Mutating a minibinder against an archaeal ASCH domain-containing protein

The target is an ASCH domain-containing protein from Archaea: MLMLLFNRCLVEPILTGRKVETRRVWKRCLVKPNRVYTASTDYSRDGIFARLYIKYVKRQRLGEMSDEDAMLEGFSSLEEFKNVWVGCYGIDSWDPMLEVYVIGFKVVDATTATITHPECCCRAESPHSLMSPLPSQA

The starting binder is: DEYEREMALYIPAIPTLVRDFEENGTAVNAAPFDALSRENKEDLIAEVDQMLPPAARRNMLAWLRKHDPDLYEKFMAEQ

Modelled complex:
Amino acid sequence: MLMLLFNRCLVEPILTGRKVETRRVWKRCLVKPNRVYTASTDYSRDGIFARLYIKYVKRQRLGEMSDEDAMLEGFSSLEEFKNVWVGCYGIDSWDPMLEVYVIGFKVVDATTATITHPECCCRAESPHSLMSPLPSQA
Amino acid sequence: DEYEREMALYIPAIPTLVRDFEENGTAVNAAPFDALSRENKEDLIAEVDQMLPPAARRNMLAWLRKHDPDLYEKFMAEQ
């Protein structure tokens, strides 16, 4: 029952199938393929917006990302993805040699209260000096 | 259903345990953890571990070894 957190602005891309991958900086992989996990915008029941079926997990260095990879994340370009990444993890967080877990998923359940806050609140507000997940992630 | 009941315990336990291990050095109230299924206890410990700085992580491991030794052994085997 591990929770995958997303910025509120990513809810609609996930629910419409435009975003089908997320990249996570974890000490070890926390999810397994062929399992369902909760997607939420925060650690509250009101933040839950979907359940996601995990199709695959792979490793990638950030420097290996393409514009197509950014499109799978729900963005129009790698530069746009990099800007959101820096907003989630801090100004110095884009390291081309950083290995991340790439999680491919699909939506299997959406909450009927899928009304999202249309305003994106993706400012980097959390103090982050370690490779820990932030409450709101890309 | 069982999913909803477990979710009601699981969600609040994440920030609570992180705060407990960082600020108090131990889990202040283990009852929500104890009420979870084994699979969800495993998930909760893994999720909390990812959020803890090194000193608090040591506190969590010490607590887990004492409170649920079987889960501790499984968690350490996966390291």

All structures and binding outcomes here are computed predictions, and none has been measured in the laboratory.

Trial 1. Problem: True or false: phenylalanine in place of Glu6, in the binder's first helix, weakens binding. Solution: True, predicted binding is weaker, and the starting design remains the reference, the best so far. Glu6 rests against the target's Met1, whereas the variant cannot be placed reliably on the target. A ring might seem a good partner for methionine, but this spot may favor a slimmer or more polar side chain.

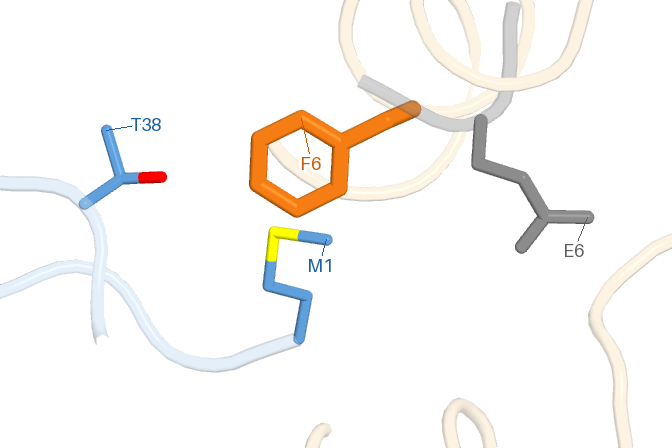
Phenylalanine in place of Glu6, with the old side chain gray, the new one orange and the target's Met1 and Thr38 blue. Only one of the repeated predictions is pictured each time, with dashes for its possible hydrogen bonds; the discussion ignores those that don't recur across predictions.

Trial 2. Problem: Does isoleucine in place of Glu78, in the fifth helix, make this a weaker binder? Solution: No, predicted binding is about the same, and the reference stays. Glu78 forms a salt bridge with the target's Arg28, while isoleucine simply lies against that arginine. The charge pair seems to be worth little more than a nonpolar contact.

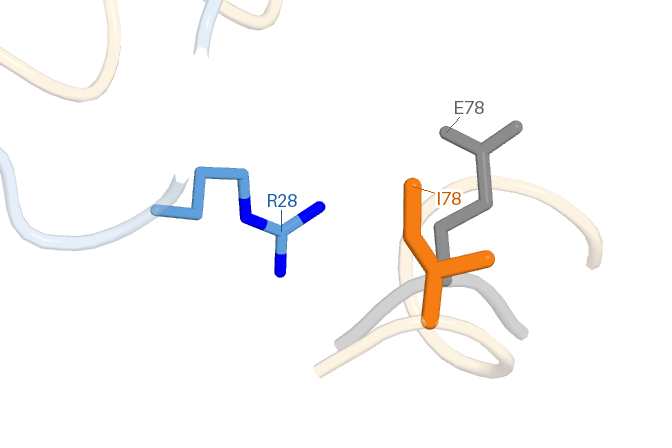
Isoleucine in place of Glu78, with the target's Arg28.

Trial 3. Problem: If I may ask, does glutamine in place of Glu47, in the third helix, reduce the binder's hold? Solution: No, the modelled hold becomes firmer, and this variant becomes the reference. Both side chains touch the target's Leu2 and hydrogen-bond to its Met3 backbone. The neutral amide plausibly keeps that bond without the cost of partly burying a charge. Elsewhere, binder Met7 meets target Arg45, binder Gln50 bonds to the target's Val25 backbone, and the backbone of binder Phe75 bonds to target Arg28.

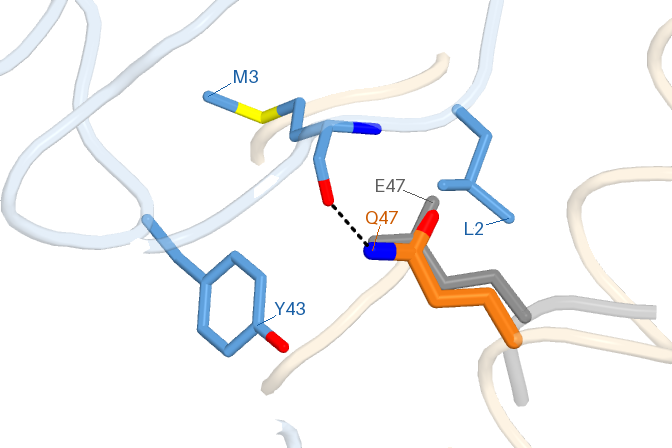
Glutamine in place of Glu47, with the target's Leu2, Met3 and Tyr43.

Trial 4. Problem: Would valine in place of Asp43, in the third helix, hurt the binder's grip? Solution: Yes, it is predicted to weaken binding, so Asp43 stays. Aspartate hydrogen-bonds to the target's Met1 backbone, which valine's side chain cannot do; it leans on target Leu2 instead. The binder's Asn40 also loses its bond to the Met1 backbone. The new nonpolar contact apparently cannot make up for these polar ones.

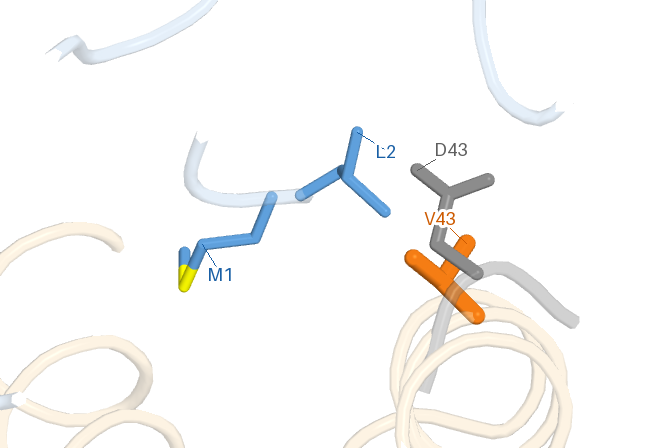
Valine in place of Asp43, with the target's Met1 and Leu2.

Trial 5. Problem: What is the expected outcome of phenylalanine in place of the binder's Gln47? Solution: Binding is likely much impaired relative to the reference, which is kept. Gln47 touches the target's Leu2 and bonds to its Met3 backbone, but with phenylalanine no dependable complex emerges. The ring cannot supply that hydrogen bond and may also be too bulky.

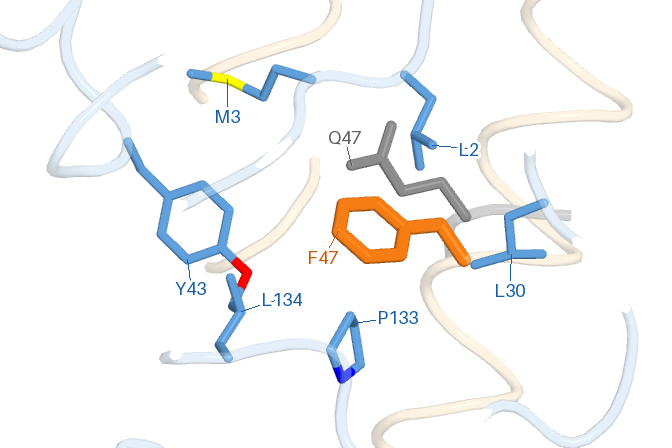
Phenylalanine in place of Gln47, with target residues including Leu2, Met3 and Tyr43.

Trial 6. Problem: True or false: aspartate in place of the binder's Glu78 weakens binding. Solution: False; predicted binding barely shifts, and the reference stands. The shorter acid only grazes the target's Arg28, losing the salt bridge, and the backbone of binder Phe75 loses its bond to the same arginine. As with isoleucine, this suggests that the bridge is dispensable.

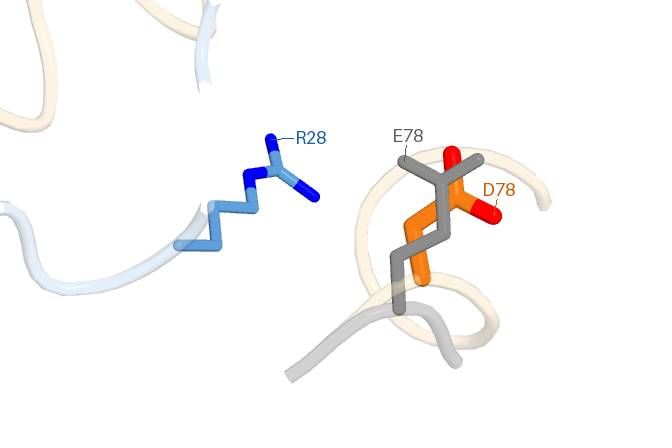
Aspartate in place of Glu78, with the target's Arg28.

Trial 7. Problem: Does arginine in place of Val18, in the first helix, make this a weaker binder? Solution: No, computed binding is essentially unchanged, and the mutation is not kept. Neither residue makes lasting contact with the target, which probably explains why such a change in size and charge is tolerated.

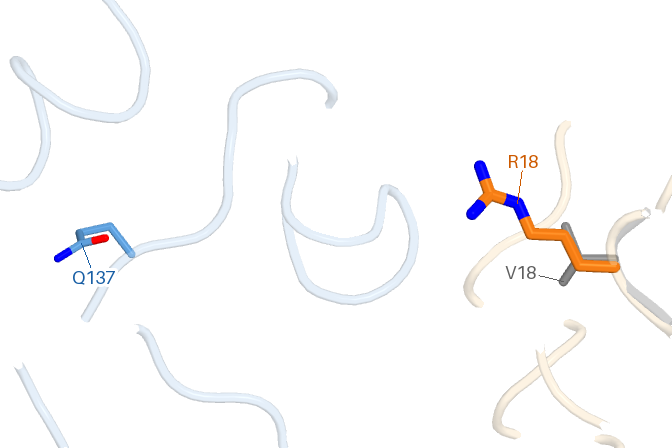
Arginine in place of Val18, with the target's Gln137.

Trial 8. Problem: May I ask whether glutamine in place of Asn40, in the third helix, reduces the binder's hold? Solution: Yes, the predicted hold is greatly reduced, and Asn40 stays. Asparagine hydrogen-bonds to the target's Met1 backbone, while the variant finds no convincing bound arrangement. Glutamine carries the same amide one carbon farther out, so the exact reach appears to matter.

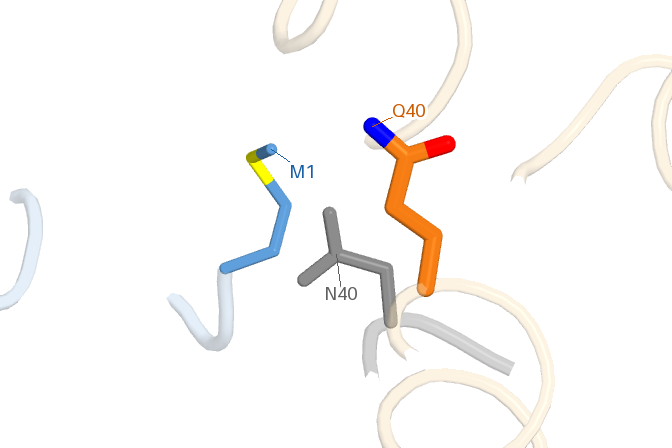
Glutamine in place of Asn40, with the target's Met1.

Trial 9. Problem: Would glutamate in place of Ile11, in the first helix, hurt the binder's grip? Solution: Yes, it would sharply weaken predicted binding, so the reference is unchanged. Ile11 nestles against the target's Met3 and Ser44, and with glutamate the binder's placement becomes uncertain. A likely reason is that a charge is costly to shield from water where a hydrophobic side chain fits.

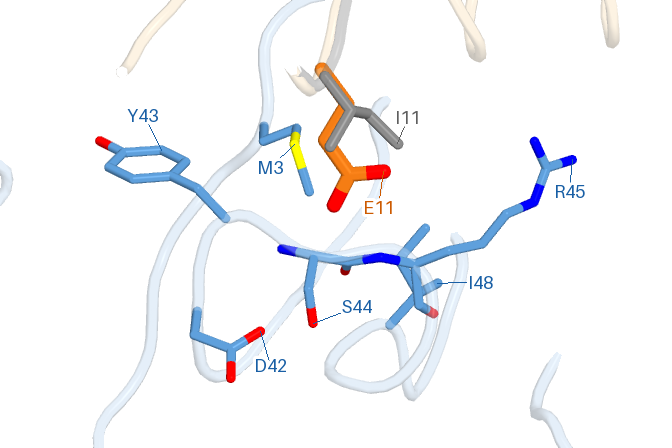
Glutamate in place of Ile11, overlaid on the reference's pose, with target residues including Met3, Tyr43 and Ser44.

Trial 10. Problem: What binding outcome should we expect from tyrosine in place of Gln50, in the binder's third helix? Solution: Predicted binding is comparable to that of the reference, which stays. Tyrosine keeps glutamine's contacts with the target's Trp26 and Leu30 but gives up its hydrogen bonds to the backbone of target Val25 and Lys27. Those bonds may matter little, or gains elsewhere, such as a salt bridge from binder Asp43 to target Arg35, may offset them.

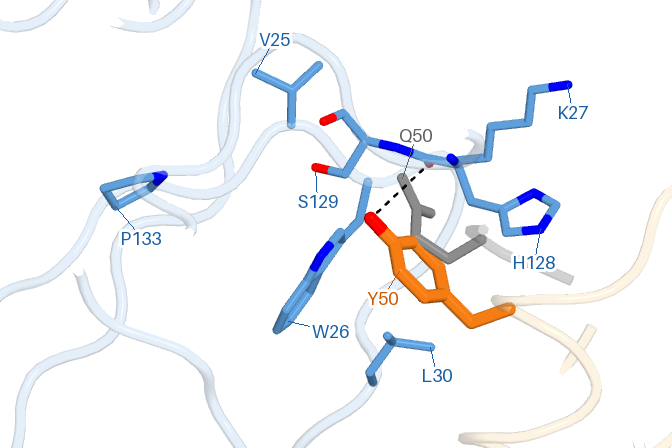
Tyrosine in place of Gln50, with target residues including Val25, Trp26, Lys27 and Leu30.

Trial 11. Problem: True or false: valine in place of the binder's Tyr10, together with glutamate in place of its Gln50, weakens binding. Solution: True, modelled binding is weaker, and neither mutation is kept. Tyr10, in the first helix, lies against the target's Met1 and Leu2, whereas valine hardly reaches Met1. Glu50 retains most of glutamine's contacts but loses the bond to the target's Val25 backbone. The missing ring is a plausible cause, though this trial cannot separate the two mutations.

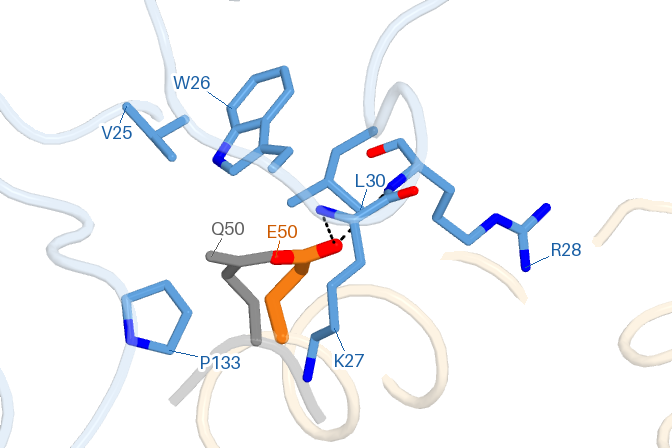
Glutamate in place of Gln50, with target residues including Trp26, Lys27 and Leu30.

Trial 12. Problem: Do aspartate in place of Ala46 and leucine in place of Gln50, both in the third helix, make this a weaker binder? Solution: No, it is predicted to be a stronger one, and both mutations enter the reference. Ala46 only brushes the target's Leu30, while aspartate settles against it and forms a salt bridge with target Arg28. Leu50 gives up glutamine's backbone bonds and its contact with target Trp26, but offers Leu30 a hydrophobic partner. Either mutation, or both, could account for the gain.

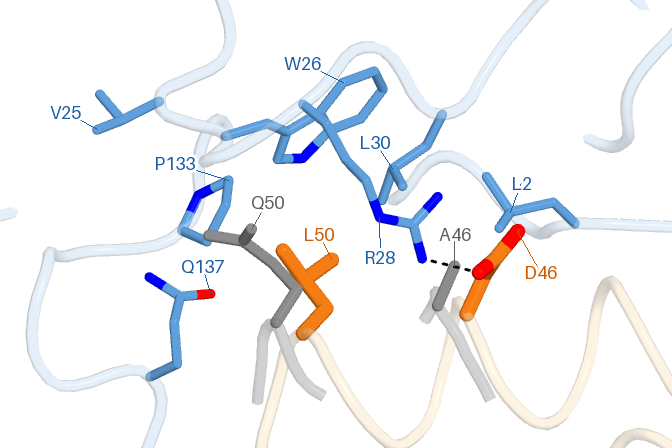
Aspartate in place of Ala46 and leucine in place of Gln50, with target residues including Trp26, Arg28 and Leu30.

Trial 13. Problem: If you don't mind my asking, does lysine in place of Tyr10 reduce the binder's hold? Solution: Yes, the computed hold is far weaker, and Tyr10 stays. In this reference the tyrosine sits against the target's Met1 and Met3, while the lysine variant yields no trustworthy complex. A flexible, charged chain is probably a poor substitute for a broad ring beside methionines.

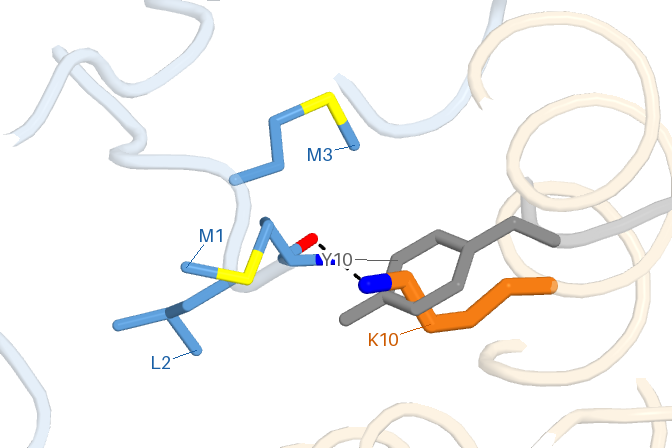
Lysine in place of Tyr10, with the target's Met1, Leu2 and Met3.

Trial 14. Problem: Would methionine in place of Ile14, in the first helix, hurt the binder's grip? Solution: No, it would improve the predicted grip, and the variant becomes the reference. Isoleucine touches the target's Tyr43; methionine keeps that contact and also reaches the target's Met3. Its longer, flexible chain seems to fill this hydrophobic patch more fully.

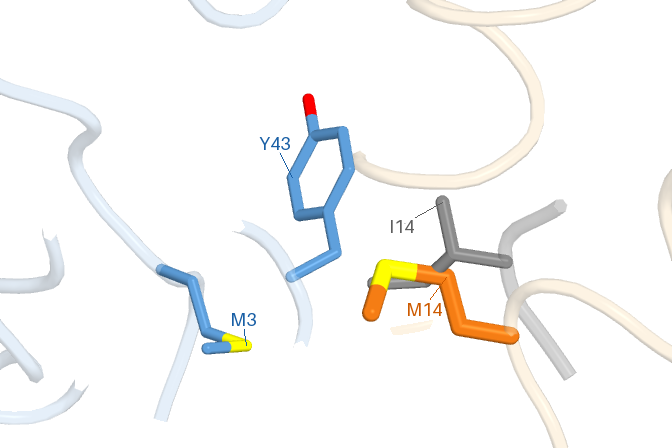
Methionine in place of Ile14, with the target's Met3 and Tyr43.

Trial 15. Problem: What is the expected outcome of tyrosine in place of the binder's Glu6, combined with lysine in place of its Leu50? Solution: Binding is predicted to be severely impaired, and the reference stands. Glu6 contacts the target's Met1, and Leu50 the target's Leu30 and Pro133, but the variant has no well-defined position on the target. The ring recalls the phenylalanine of trial 1, and lysine brings a charge to a nonpolar patch, so either could be responsible.

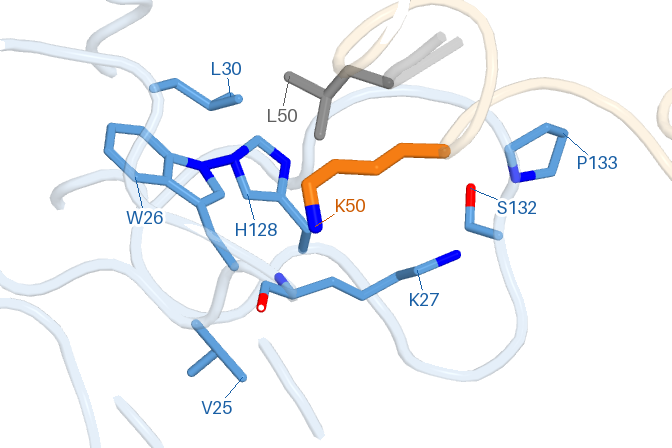
Lysine in place of Leu50, with target residues including Lys27, Leu30 and Pro133.

Trial 16. Problem: True or false: leucine in place of Pro15, in the binder's first helix, weakens binding. Solution: False, predicted binding is stronger, and Leu15 joins the reference. Proline has no consistent target contact, leucine only skims the target's Tyr43, and binder Phe75 loses its contact with target Arg28. These contacts do not explain the gain. Replacing proline, which lacks the backbone NH used in helical hydrogen bonds, may steady the helix.

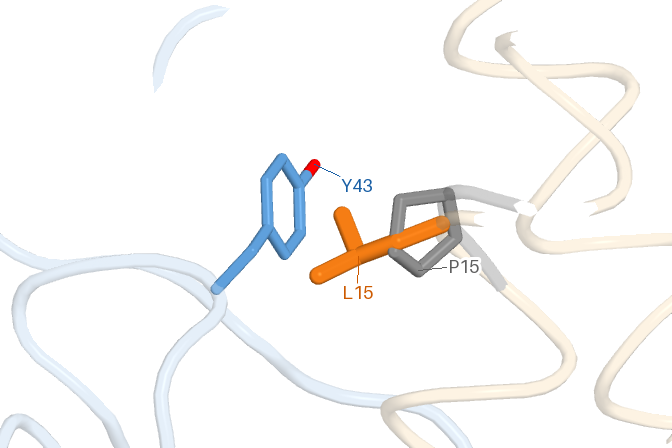
Leucine in place of Pro15, with the target's Tyr43.

Trial 17. Problem: Does isoleucine in place of Tyr10 make this a weaker binder? Solution: Yes, it is predicted to be far weaker, and the reference keeps Tyr10. Tyrosine rests on the target's Met1, which isoleucine scarcely reaches. Binder Glu4 also loses its salt bridge with target Arg45, binder Glu6 its contact with Met1, and binder Asp43 its bond to the target's Leu2 backbone. Together with the valine and lysine variants, this suggests that the ring's shape and reach matter beyond hydrophobicity alone.

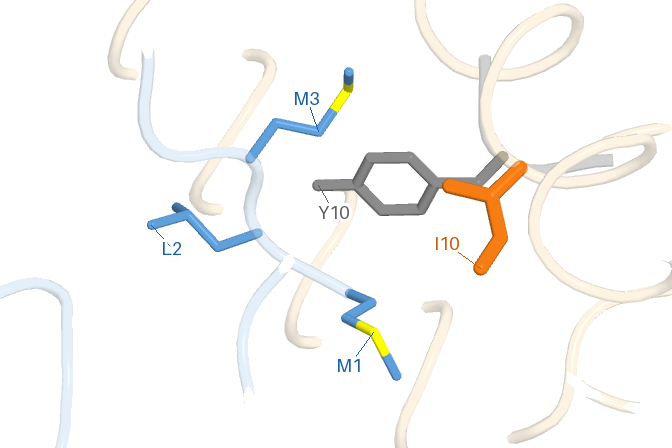
Isoleucine in place of Tyr10, with the target's Met1, Leu2 and Met3.

The best design overall comes from trial 16. It carries Met14, Leu15, Asp46, Gln47 and Leu50, has a confidently modelled interface, and is predicted to bind far better than the starting design.

Its sequence is: DEYEREMALYIPAMLTLVRDFEENGTAVNAAPFDALSRENKEDLIDQVDLMLPPAARRNMLAWLRKHDPDLYEKFMAEQ

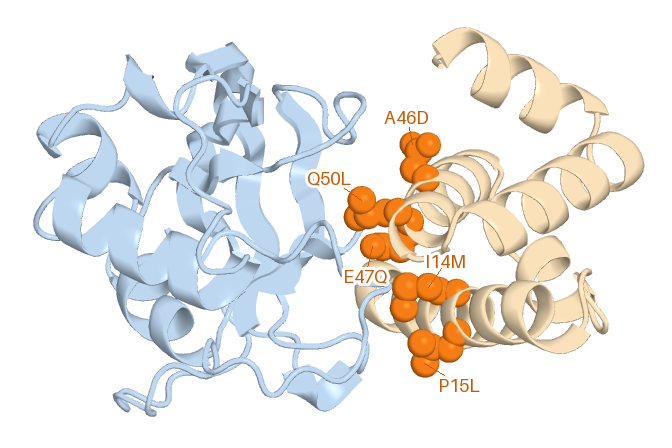
The final complex, with the target pale blue, the binder pale orange and the side chains that differ from the start as orange spheres.

The predictions favor a binder that surrounds the target's Met1, Leu2 and Met3 with both packing and hydrogen bonds. On the binder's first helix, that means an aromatic Tyr10 against Met1, a hydrophobic Ile11 against Met3, and a flexible Met14 spanning the target's Met3 and Tyr43, with leucine preferred to proline at position 15. On the third helix, they favor short, polar Asn40 and Asp43 and a neutral Gln47, facing the backbone of that same target segment. Binder Asp46 and Leu50 are favored as a pair, offering an acid to the target's Arg28 and a nonpolar surface to its Leu30 and Pro133.

Binder positions 18 and 78 tolerate the mutations tried. The predictions argue against a ring at position 6 or 47, a negative charge at 11, a longer amide at 40, valine at 43, and giving up the ring at 10.